# Reviewing a minibinder against ribosomal protein uL14

The starting design was a helical, 68-residue minibinder that laid its first helix across strands and loops of large ribosomal subunit protein uL14 from Neorickettsia sennetsu.

Target sequence: MIKKETVLDVADNSGARKVLCIGISGSKKTASIGDVITVSVKKCIPVGKVSAGSIHRAVVVRVKKRSSSSIVVFGDNAVVLLNKQNEMIGTRVFGPTDSLLRRNKGFAKISSLSQEVFQ

Starting binder: SEAEGRYFILLARLRAVQVAPDAPRERRIAKLRRVLRGLERDPDRDLPDFRRLRREARRELRRVEREQ

Co-folded model of the target and the binder:
Amino acid sequence: MIKKETVLDVADNSGARKVLCIGISGSKKTASIGDVITVSVKKCIPVGKVSAGSIHRAVVVRVKKRSSSSIVVFGDNAVVLLNKQNEMIGTRVFGPTDSLLRRNKGFAKISSLSQEVFQ
Amino acid sequence: SEAEGRYFILLARLRAVQVAPDAPRERRIAKLRRVLRGLERDPDRDLPDFRRLRREARRELRRVEREQ
């Protein structure tokens, strides 16, 4: 569950590693996959495209689930960052290397490729 | 997976347009068309999540095209 004060991983190659959720768009109290949130950067690489403490909009791409009926659960909460022009800072989005946690509901078309899903 | 990575890039690009309604209409249209081309050309375009995102992007483009 993602709310204000949730610390999230960054799933893109922007250089940010950890961000803090400081706001959620649309008067919501929690954020889901596809939602836009406002974050501040807590950890980043020294020579990356972002600075610690900077404020960004971010798009949620993974949500850690705690449902008792979850068959597929992400192990983390993750976002990708937008710049001030609301464009992605990164060019790639990373997933887990091996993921029994999630077969995206819409990615069932090619069964043989699902063995290489990193979520 | 590579398919999921591509999906989330396209999702993020669509959301990026939607959160900037103050940008010039023509620029928003151009970005939406670019997202749609990405969705239409993707090798996994027929997966349900890709199809859903494409429908959403088309709806958004039509909405922006109708602005005064």

Along helix 1, binder Phe8, Ile9 and Ala12 covered a hydrophobic patch formed by target Ile33, Val59, Val61, Met88 and Val93. Binder Arg15, Ala16 and Val19 continued that face toward target Val36 and Asn86. From helix 2, Lys31 paired with target Glu87, while binder Glu4, Tyr7, Leu47 and Asp49 gathered around target Phe107.

All structures and outcomes here came from computational prediction, not from an assay.

## F8H and R15L

Binder Phe8 lay against target Ile33, Val61 and Val93, while Arg15 hydrogen-bonded to the backbone of target Gly34 and rested on Val36 and Val59. The double mutant was strongly disfavored by the calculation. It had no reliable placement, perhaps because hydrophobic packing and a hydrogen bond were compromised together.

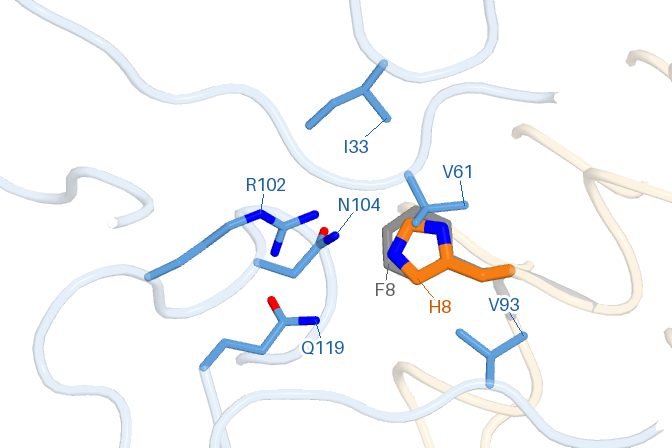
F8H near target Ile33, Val61 and Val93, with the old side chain gray, the new one orange and target residues blue. These views use one predicted model apiece and draw its polar contacts as dashes; the description keeps to bonds found in a majority of the models.

## A16H

Binder Ala16, in helix 1, touched target Leu82 and Asn86. The calculation heavily disfavored histidine here and could not dock the mutant with confidence. The ring probably needed more room than this spot offered.

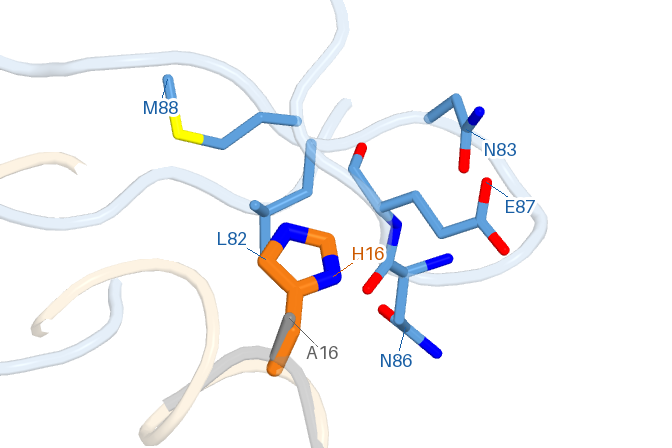
A16H beside target Leu82, Asn86 and Met88.

## A16G

Glycine removed the binder methyl group that met target Leu82 and Asn86. This mutant was strongly favored and became the parent. Gly16 only grazed those residues, and the binder shifted, bringing Leu11 onto target Val59 and taking Ala20 off target Asn86. Although glycine usually costs helix stability, it may have let this helix settle better against the target.

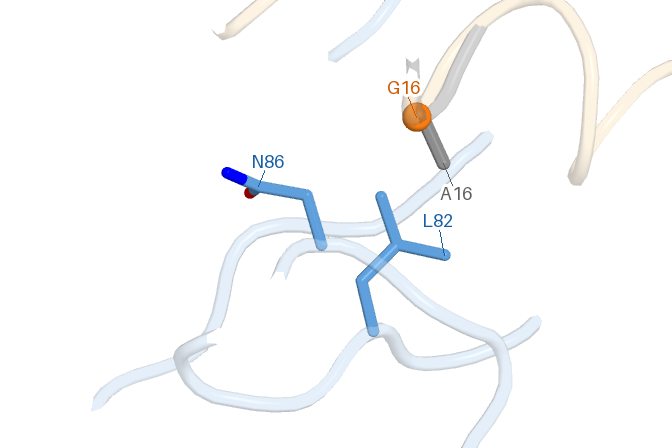
A16G beside target Leu82 and Asn86.

## E40R

This mutation reversed the charge of binder Glu40, a helix 2 residue without lasting target contact. It was strongly disfavored, and no dependable pose emerged. The contacts did not explain this, though another arginine might have strained an already arginine-rich binder.

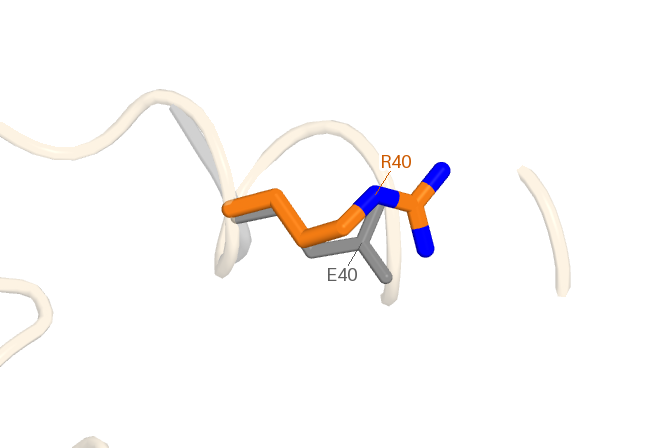
E40R, with no target residue near enough to draw.

## G5L and G16K

Two glycines in binder helix 1 gained side chains: Gly5 had brushed target Val93, and Gly16 target Leu82 and Asn86. The calculation disfavored the pair by a wide margin, leaving the pose uncertain. Crowding at position 16 would fit A16H, but Leu5 could also have contributed.

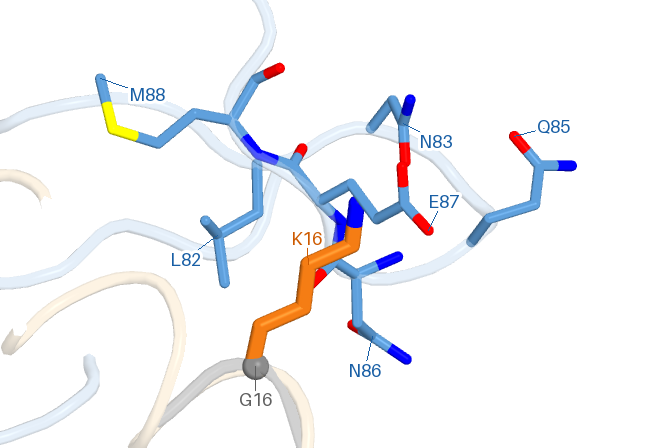
G16K near target Leu82, Asn86 and Glu87.

## E2F

Binder Glu2, at the start of helix 1, had no persistent partner on the target. The calculation was essentially indifferent to phenylalanine, and the parent was kept. The ring found no partner either, suggesting that this position lay outside the interface.

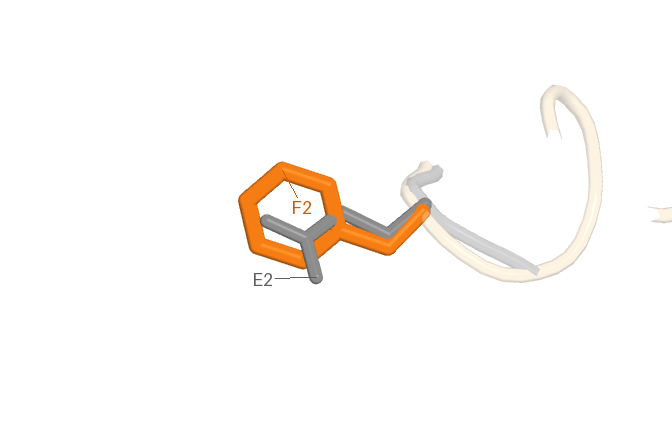
E2F, with no target residue within drawing distance.

## R15L and K31R

Binder Arg15 engaged target Gly34, Val36 and Val59, and Lys31 formed a salt bridge with target Glu87. Changing both was strongly disfavored. No convincing complex was predicted, plausibly because leucine's side chain could not hydrogen-bond to Gly34, although this mutant did not separate the two mutations.

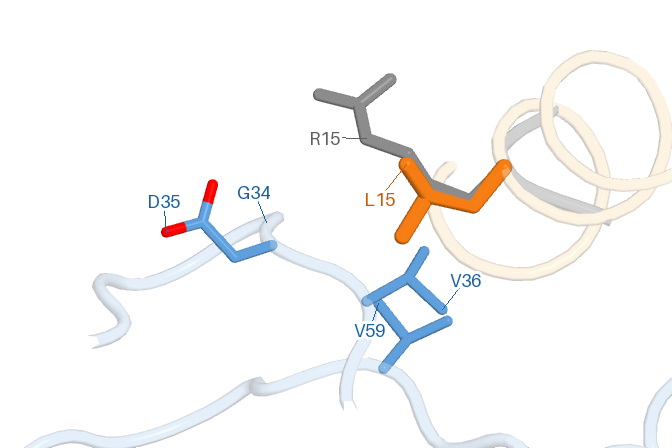
R15L near target Gly34, Val36 and Val59.

## R15K

Lysine preserved the positive charge where binder Arg15 met the target's Gly34 backbone and nearby valines. The calculation strongly disfavored the swap and gave no trustworthy pose. Charge alone therefore seemed insufficient: arginine's reach and flat, hydrogen-bonding guanidinium group probably mattered.

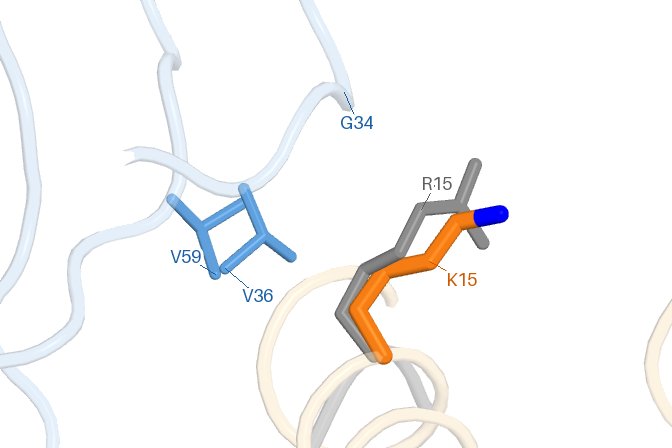
R15K beside target Gly34, Val36 and Val59.

## F8Y and G16V

Binder Phe8, on target Ile33, Val61 and Val93, gained a hydroxyl, while Gly16, beside target Leu82 and Asn86, gained a branched side chain. The mutant was heavily disfavored and could not be placed reliably. A polar group in the hydrophobic patch, bulk at position 16, or both could have been responsible.

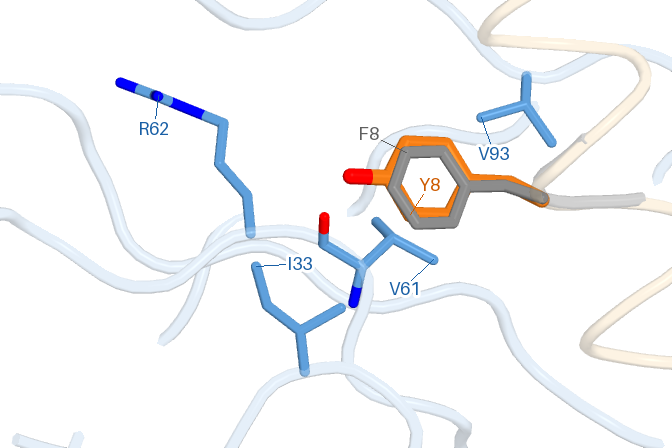
F8Y near target Ile33, Val61 and Val93.

## E2D and V19A

Binder Glu2 lacked a stable contact, whereas Val19 in helix 1 leaned on target Val36, Arg57 and Asn86, its backbone hydrogen-bonding to Arg57. Shortening both was strongly disfavored by the calculation. Asp2 stayed free, and Ala19 kept only the hydrogen bond; the binder moved, and its Leu11 left target Val59. Lost packing at position 19 was the likelier cause.

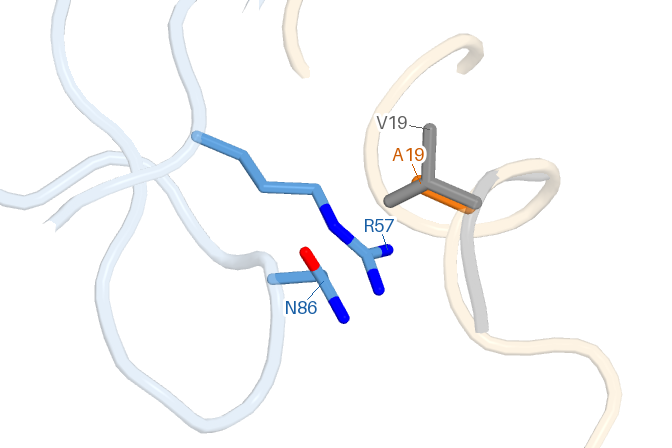
V19A beside target Arg57 and Asn86.

## K31R

Arginine replaced binder Lys31, the helix 2 partner of target Glu87. The mutant was neither favored nor disfavored, so the parent stayed. Arg31 hydrogen-bonded to the backbones of target Gln85 and Asn86, apparently an even trade for the salt bridge. This also pointed to R15L as the main liability in the earlier pairing.

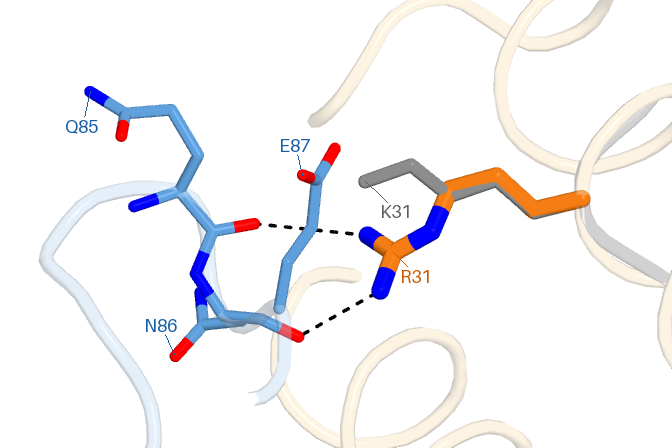
K31R near target Gln85, Asn86 and Glu87.

## F8L and P21K

Binder Phe8 spanned target Ile33, Val61 and Val93, while Pro21 sat in a binder loop without a regular contact. The calculation disfavored this combination. Leu8 kept both valines but lost Ile33, and Lys21 remained unengaged. In the shifted pose, binder Leu11 moved from target Val59 to Gly34, and Ala20 regained target Asn86. Leucine probably filled the patch less completely, though an effect of P21K could not be excluded.

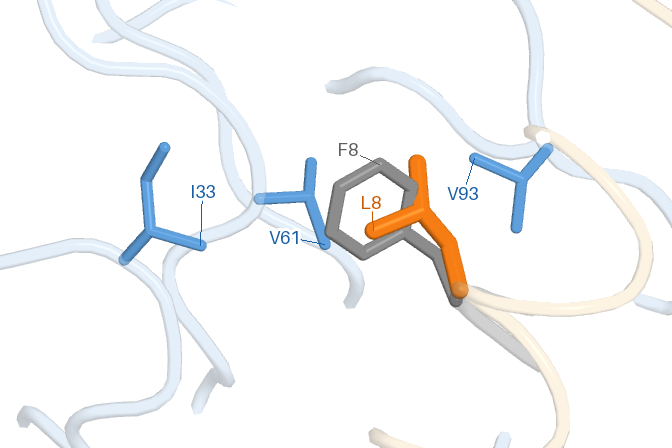
F8L beside target Ile33, Val61 and Val93.

## S1K and E4I

In the parent, binder Ser1 skimmed target Val117 and Phe118, and Glu4 rested on target Pro96. Together the mutations were strongly disfavored. Lys1 held no contact, and Ile4 met target Ile110 and Ser114 in an altered pose. The new hydrophobic side chain may have drawn helix 1 into a poorer position.

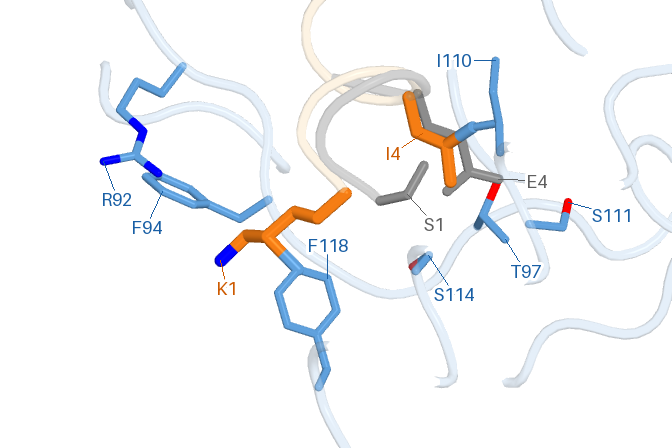
S1K and E4I, with target residues including Ile110, Ser114 and Phe118.

## E4R and I9S

Binder Glu4 touched target Pro96, and Ile9 nestled against target Met88 and Val93. The calculation sharply disfavored the mutant, whose placement was unresolved. Small, polar serine would be expected to cover those hydrophobic residues poorly, but the charge reversal at position 4 might have shared the blame.

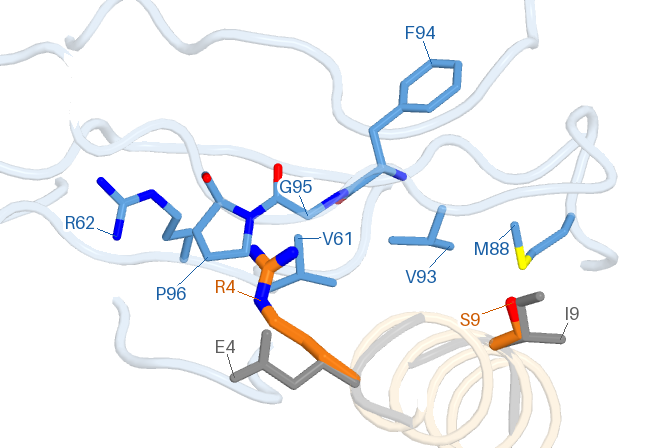
E4R and I9S near target Met88, Val93 and Pro96.

## R27E and K31R

In binder helix 2, Arg27 had no sustained target contact, and Lys31 paired with target Glu87. This mutant was favored by the calculation, and both mutations joined G16 in the new parent. Glu27 made no lasting contact, while Arg31 again reached the backbones of target Gln85 and Asn86. Binder Leu11 left target Val59, and Val19 lost its hydrogen bond to target Arg57.

Because K31R alone had been neutral, the gain appeared to need R27E, by itself or with Arg31. The contacts did not account for it; reduced repulsion among the binder's positive charges was one possibility.

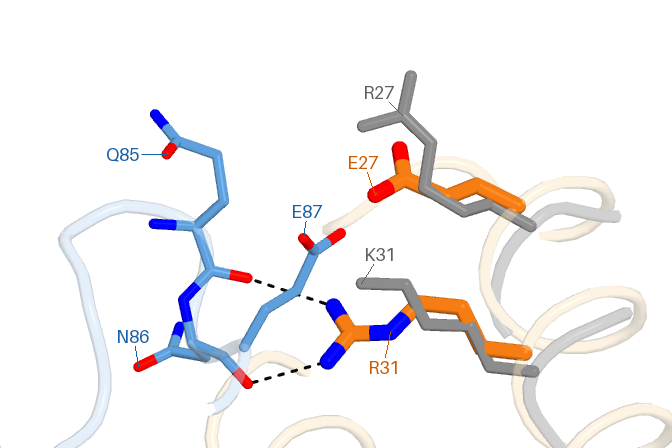
R27E and K31R, with target Gln85, Asn86 and Glu87.

## I9V and V19E

Binder Ile9 sat on target Met88 and Val93, and Val19 on target Val36, Arg57 and Asn86. The pair was disfavored by a large margin. The binder repositioned, with Val9 on target Leu82, Phe8 reaching target Phe107, and Glu19 without a steady partner. Trimming one hydrophobic contact and charging another probably unseated the helix.

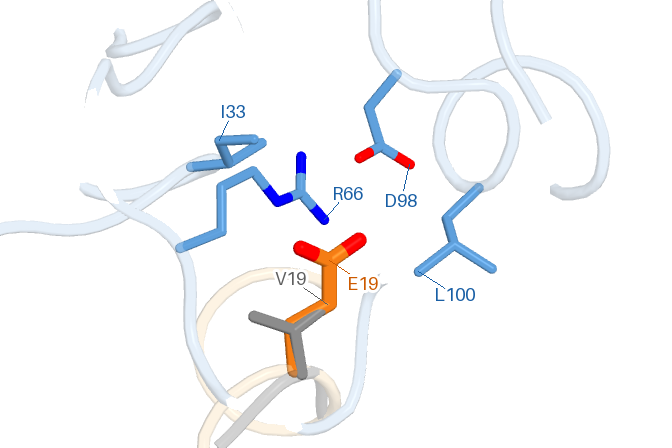
V19E, with target Ile33, Arg66, Asp98 and Leu100.

## R15W and R31L

Both binder arginines hydrogen-bonded to the target backbone, Arg15 at Gly34 and Arg31 at Gln85 and Asn86. The calculation strongly disfavored replacing them and found no credible pose. Leucine's side chain cannot make such bonds, and tryptophan probably could not reproduce arginine's geometry, but their separate costs were unknown.

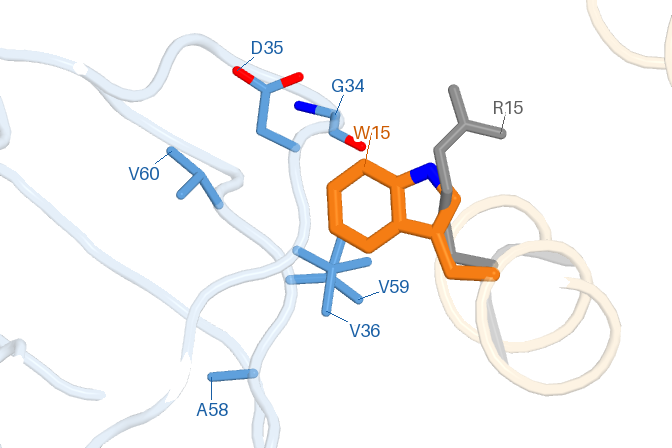
R15W near target Gly34, Val36 and Val59.

## The resulting design and what the target wants

The best design carried A16G, R27E and K31R. It was strongly favored over the start, and its interface was predicted with confidence.

Final binder: SEAEGRYFILLARLRGVQVAPDAPREERIARLRRVLRGLERDPDRDLPDFRRLRREARRELRRVEREQ

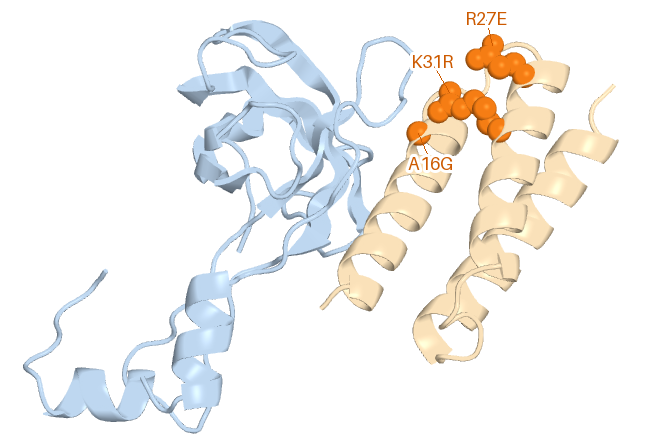
The final complex, with the target pale blue, the binder pale orange and side chains that differ from the start as orange spheres.

The predictions favored a binder helix with a closely fitted hydrophobic face: Phe8 on target Ile33, Val61 and Val93; Ile9 and Ala12 around target Met88; and Val19 against target Val36, Arg57 and Asn86. The clearest evidence, from single mutations, supported arginine at binder position 15, reaching the target's Gly34 backbone, and glycine at position 16, facing target Leu82 and Asn86. Binder position 31 accepted lysine or arginine beside the target's Gln85 to Glu87 loop, and did best as arginine accompanied by Glu27.

The predictions argued against bulk at binder position 16 and against replacing Arg15, even with lysine. Smaller or more polar residues at positions 8, 9 and 19 were also disfavored, though only tested in double mutants. Away from the interface, the calculation preferred designs with glutamate over arginine at positions 27 and 40, so a residue without target contacts could not be assumed free to change.